Fitting a helical minibinder to a nuclear transport factor 2 family protein

The target, a nuclear transport factor 2 family protein from a Chloroflexota bacterium, offers a site where greasy side chains lie among charged ones and exposed backbone. A binder has to cover the greasy parts without stranding polar groups away from water.

Target sequence: MDEPAVRSQAQAFCDALAAGDVDRAIEDFSPELRRNIGEVLALLPLPANEVAIDSIDHGGTGYNVILRLAGEVDEVMIQTRWKDRDGRPTIVEASHLSKTERAIPDAEADDEAAADGSA

Starting design, a 93-residue minibinder: SRRNRRIRRRLVRLGRRILKRLERAIKKVERRYRRAKRAGDKREARRAKRLIRKLKVAYKIVRAVIKYVSDSEAPLKAFAKLLRKAEAAIAEA

Structure prediction before any mutation:
């Protein structure tokens, strides 16, 4: 498993999320991650208007891929860990890195960010 | 545990009811969208289309979690949270 293969698979994952194709996105999850699917999906600001690869870094037996997701009201950075599973780049871990509220000029910009952080 | 299995069953039943509510909400907002398009109201048409997308994604999320959710405490809490988000989206319709 090399960086081009990981980049290609991660791009397909991003494209699925941006299209709202939750079932296709889940195909890239390991069985272990799928058992926690509610926690993983709760990290993502879906529906997302844009989902992009921010960086790919090789480490150990796999790759860390940071994703930037632009949701309706916030932008979220997610770290994903990709490993080779049966010849396929597969997401084995996902975690939240940051959340930035999308400002709208004037009054209401901040209400939603605090509520999402409390669960 | 037996308690978690009961909670899982209850959440799955709730999730199935929420899927039906999502279907009805999607149809309701699709009618709003068609009316806005016929009236040339581009702002309302765009708003309705975004809400339809939000409701359809919520539908796919709830359906996926019903399929895979385990009866462990953390997954069940996350499922409950996602169901509350789906209900909030329905309330926007």

All structures and outcomes here are computed, with each verdict resting on a model's interface score rather than an experiment. Each mutant is built on the best design so far and compared with it. Edits are always in the binder, and the residues they touch are the target's.

What does I61F do in the binder's second helix, where isoleucine rests on target L41 and L46?

Prediction: The edit is deleterious. The binder takes a different pose, with F61 against target L17, G20, V22, L46 and P47. The ring probably cannot fit where isoleucine sat.

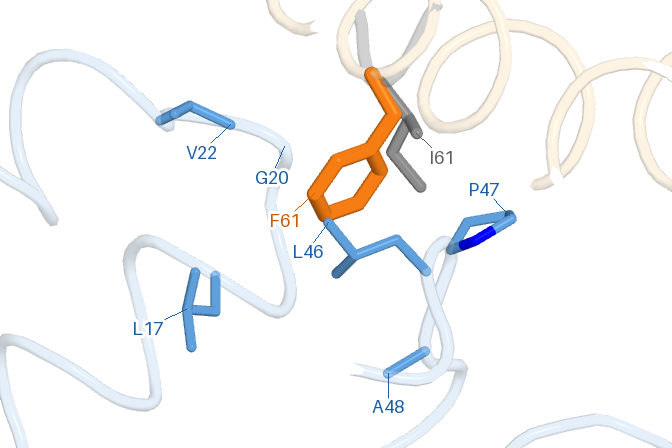
I61F near target L17, V22, L46 and P47, with the old binder laid onto the new pose (old side chain gray, new one orange, target residues blue). Here and below, any dashes link polar atoms that lie close in one sampled model; the discussion ignores those that don't recur across predictions.

How does Y68W fare with P75N? Y68, in the second helix, lies on target I26, R34 and I37, while P75, in the third, grazes R35 and N36.

Prediction: This mutant binds far worse. The pose shifts, W68 loses target I26, N75 meets E39, and binder R63 loses its salt bridge to target D23. Either edit could be responsible.

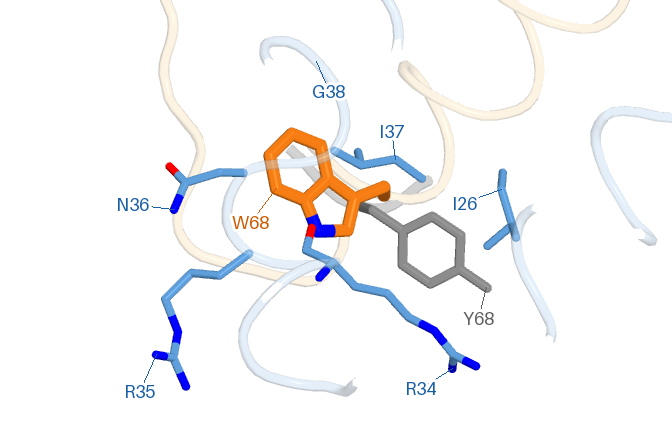
Y68W beside target I26, R34 and I37.

What about Y68W alone, at that same patch of I26, R34 and I37?

Prediction: It is very harmful. The model finds no reliable placement for the binder, so contacts cannot explain the result, but tryptophan is enough to damage this design.

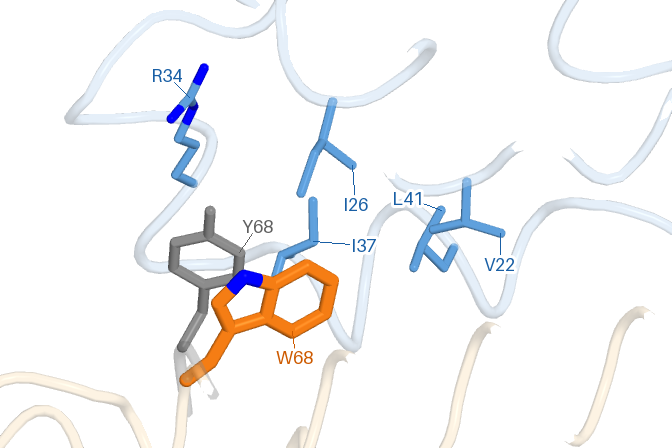
Y68W with target V22, I26, R34, I37 and L41.

What follows from K60W with A78H? K60 touches target V22, and A78, in the third helix, sits against G38 and E39.

Prediction: The pair is strongly deleterious. Both keep their partners and H78 adds target A42, but binder V57 loses target L46 and binder L82 loses A42. Added bulk at either position may pry neighboring contacts apart.

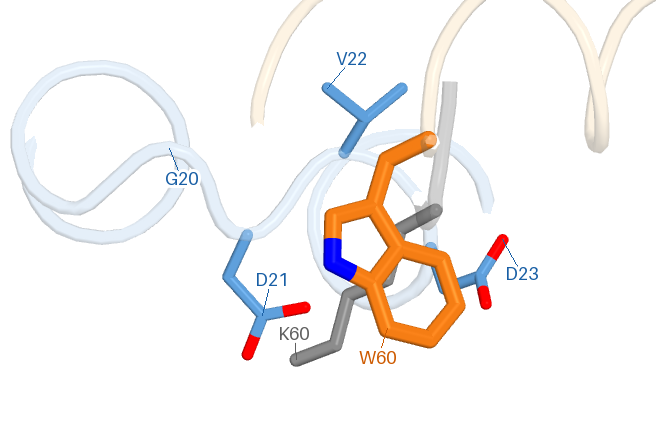
K60W near target V22 and D23.

How does R53M fare? This second-helix arginine lies on target P47 and hydrogen-bonds to the backbone of A18 and A48.

Prediction: The effect is neutral. The pose shifts and M53 keeps only P47, suggesting that the hydrogen bonds are dispensable.

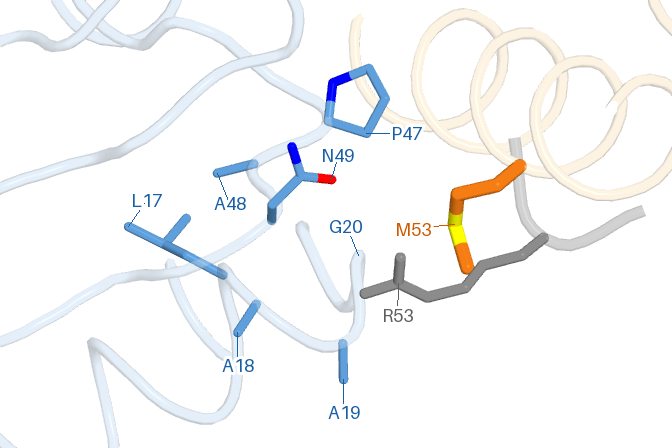
R53M beside target A18, P47 and A48.

What happens with V57M and Y68H together? V57 covers target L46 and P47, and Y68 covers I26, R34 and I37.

Prediction: The mutant is far inferior by the score. M57 keeps its partners, but H68 loses target R34. Binder R53, K54 and I61 also lose links to target A18, E72 and L46, respectively. The blame cannot be assigned to one edit.

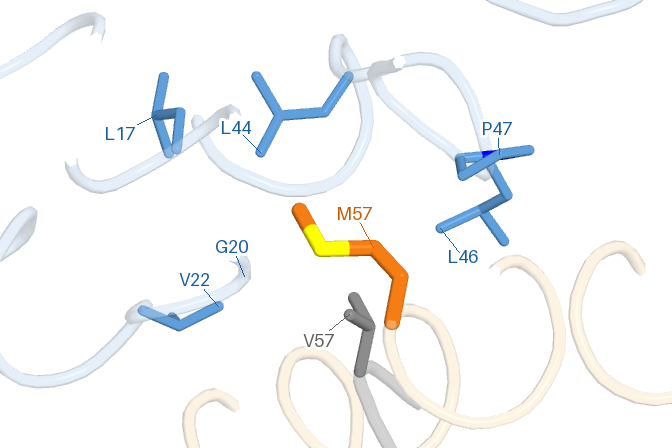
V57M near target L46 and P47.

What does Y68F do, removing just the hydroxyl from the ring on target I26, R34 and I37?

Prediction: Binding is much worse. F68 loses R34, the pose shifts, and binder R63, V65 and L82 lose target D23, G38 and A42, respectively. This design's pose seems easily disturbed at position 68.

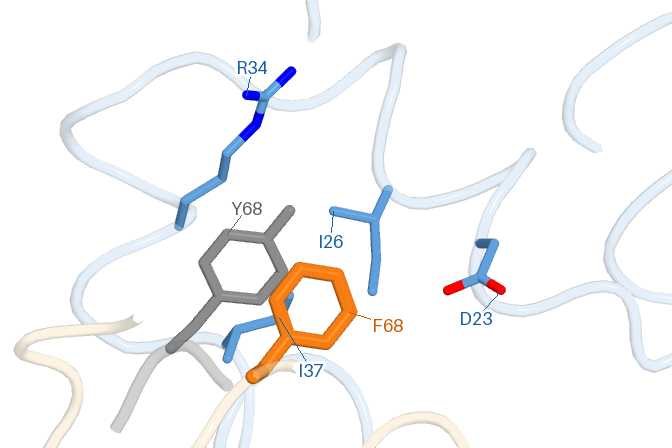
Y68F with target I26, R34 and I37.

And A64S, at a second-helix alanine that only brushes target V22, I26 and I37?

Prediction: It is very harmful. The binder adopts another pose, with S64 on V22. A hydroxyl may be costly in such greasy surroundings, and serine also favors helices less than alanine does.

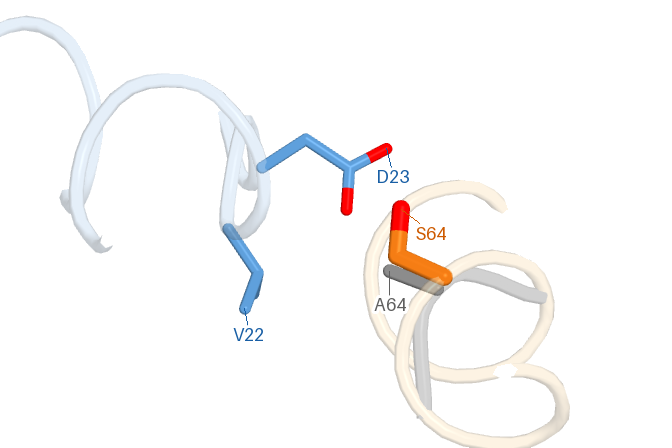
A64S near target V22 and D23, with the old binder laid onto the new pose.

What comes of K60L with V69G? K60 touches target V22, while V69, in the loop after the second helix, has no lasting target contact.

Prediction: The pair is beneficial, and both edits carry forward. L60 stays on V22 and G69 skims R35 and I37. Binder S70 now lies against target R35, and their backbones hydrogen-bond. Leucine plausibly suits the greasy valine, and glycine may let the loop settle, though neither edit is tested alone.

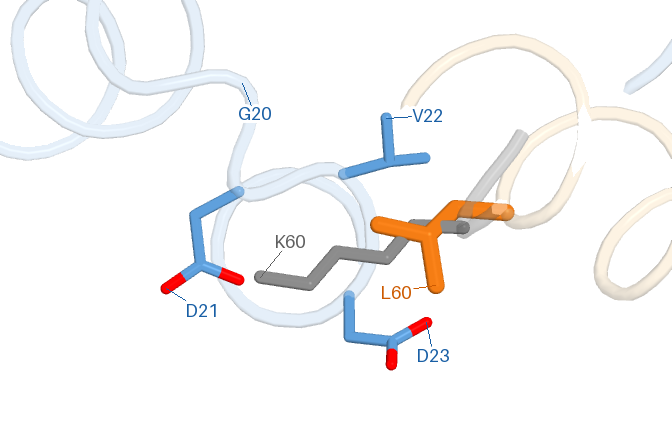
K60L beside target V22 and D23.

How does R53K fare, in place of the arginine on target P47 and the backbone of A18 and A48?

Prediction: It is harmless but no help. K53 keeps A18 and P47 without A48, and binder V57 slips off target P47. As with methionine, a long side chain on P47 seems sufficient.

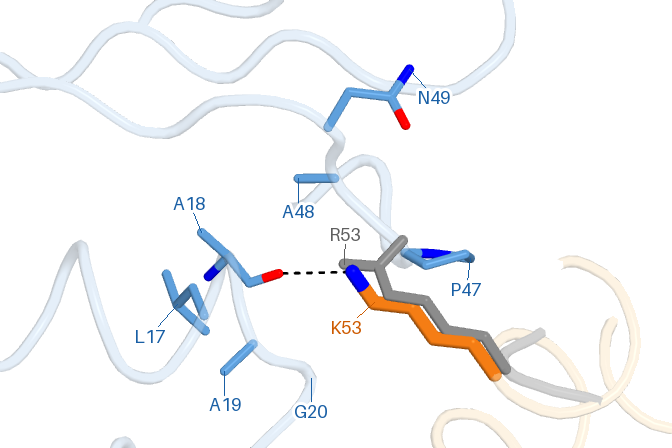
K53 from the R53K edit, near target A18, P47 and A48.

What does P75E do early in the third helix, where proline now leans on target N36?

Prediction: The mutant binds better and becomes the best design so far. E75 touches N36 and G38 and hydrogen-bonds to the backbone of G38 and E39. Its carboxylate can accept bonds from backbone NH groups, which apparently outweighs the nearby negative charge of target E39.

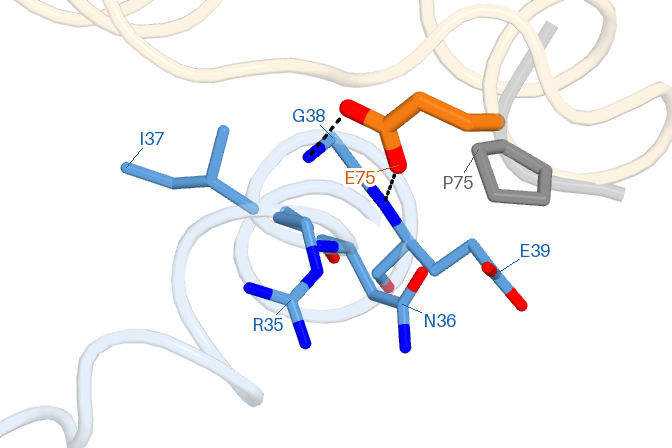
P75E with target N36, G38 and E39.

What about A74F next door, where alanine touches target E39?

Prediction: The edit is neutral. F74 still meets only E39, so the ring probably finds no greasy surface to cover.

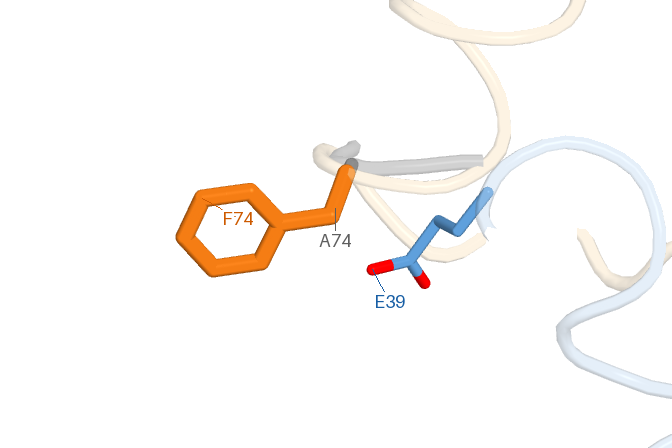
A74F beside target E39.

How does Y68E fare, putting a charge where tyrosine meets target I26, R34 and I37?

Prediction: The score is about level. E68 gives up I26, keeps I37 and forms a salt bridge with R34. Binder I61 gains target V22, while binder V65 loses I37. The gains may offset the losses.

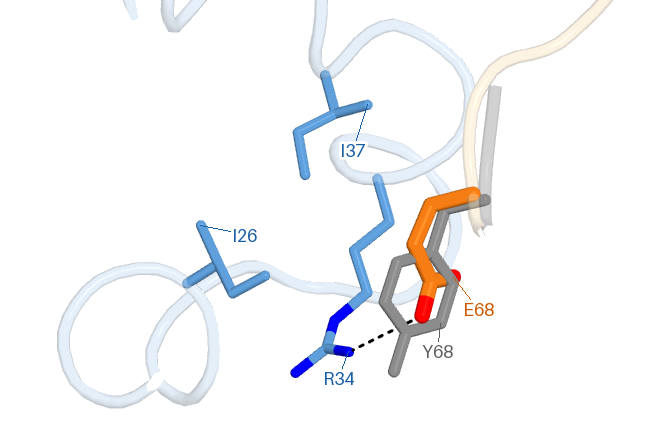
Y68E near target I26, R34 and I37.

What happens when R50K accompanies Y68F? R50, in the second helix, has no regular partner, and Y68 lies on target I26, R34 and I37.

Prediction: Together they are harmless. K50 takes over the salt bridge to target E72 from binder K54, and F68 keeps all of tyrosine's partners. The contrast with the earlier Y68F suggests that the carried edits steady the pose, although R50K could contribute.

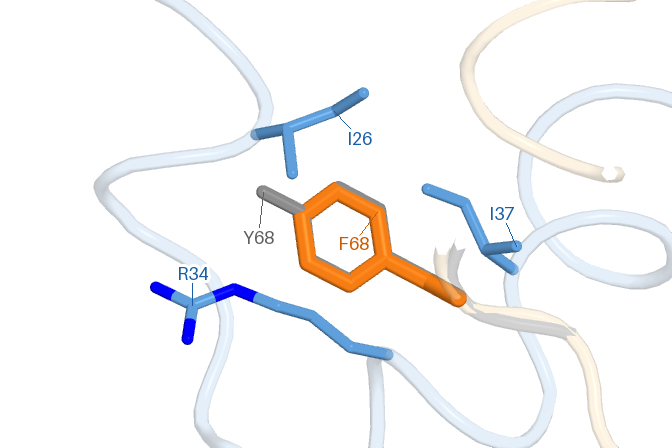
Y68F among target I26, R34 and I37.

What do R53M and A74F do jointly, with R53 on target A18, P47 and A48, and A74 on E39?

Prediction: They are neutral, as each is alone. M53 touches A19 and P47, F74 stays on E39, and binder I61 gains target V22. Neither position appears demanding.

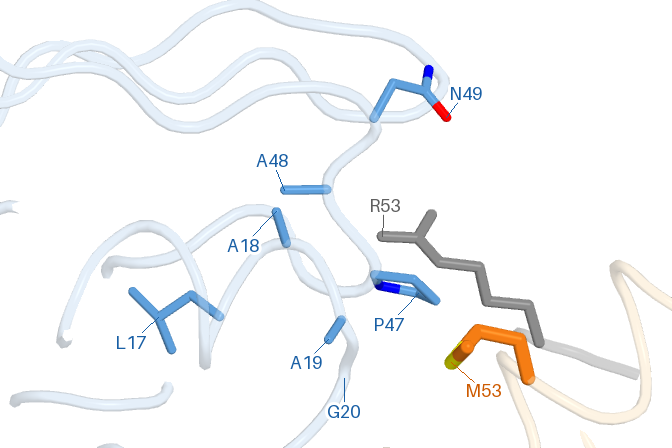
R53M with target A19 and P47.

And V65T, where the second-helix valine presses on target I37 and G38?

Prediction: Binding is about the same. T65 only grazes I37, G38 and L41. Threonine's valine-like shape may explain why the looser contact is tolerated.

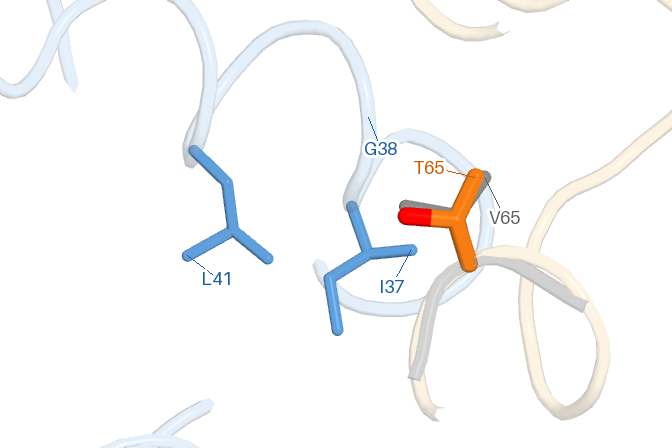
V65T near target I37, G38 and L41.

What does R3E do with Y68N? R3, in the first helix, makes no consistent target contact, while Y68 lies on I26, R34 and I37.

Prediction: The mutant is neither superior nor inferior by the score. E3 also finds no partner, and N68 keeps R34 and I37 without I26. Like Y68E, this suggests that the ring is no longer essential.

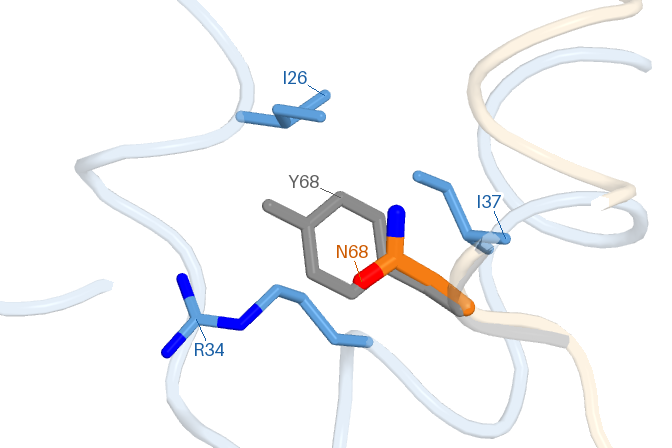
Y68N beside target I26, R34 and I37.

The best design overall carries K60L, V69G and P75E. It is predicted to bind far better than the start, with a confidently modelled interface.

Final sequence: SRRNRRIRRRLVRLGRRILKRLERAIKKVERRYRRAKRAGDKREARRAKRLIRKLKVAYLIVRAVIKYGSDSEAELKAFAKLLRKAEAAIAEA

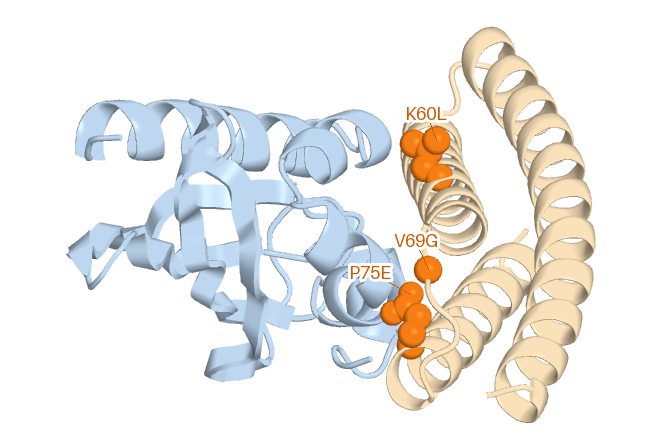
The final complex, with the target pale blue, the binder pale orange and the side chains that differ from the start as orange spheres.

What does this target want from a binder?

The predictions favor moderately sized greasy side chains at binder V57, L60, I61 and L82, covering target V22, L41, A42, L46 and P47, with alanine kept at 64 and 78. They also favor bonds to the target's backbone: binder S70 reaches R35 from a loop containing G69, and E75 reaches G38 and E39. Salt bridges from binder R43, K54 and R63 to target D110, E72 and D23 complete the modelled interface, though none is edited directly.

Binder positions 53, 65 and 74 tolerate the replacements tried. Tyrosine is the safest choice at 68, where the starting design suffers from every change tried and only the improved design accepts smaller residues. The predictions argue against phenylalanine at 61, serine at 64 and tryptophan at 68, and against the pairs K60W with A78H and V57M with Y68H.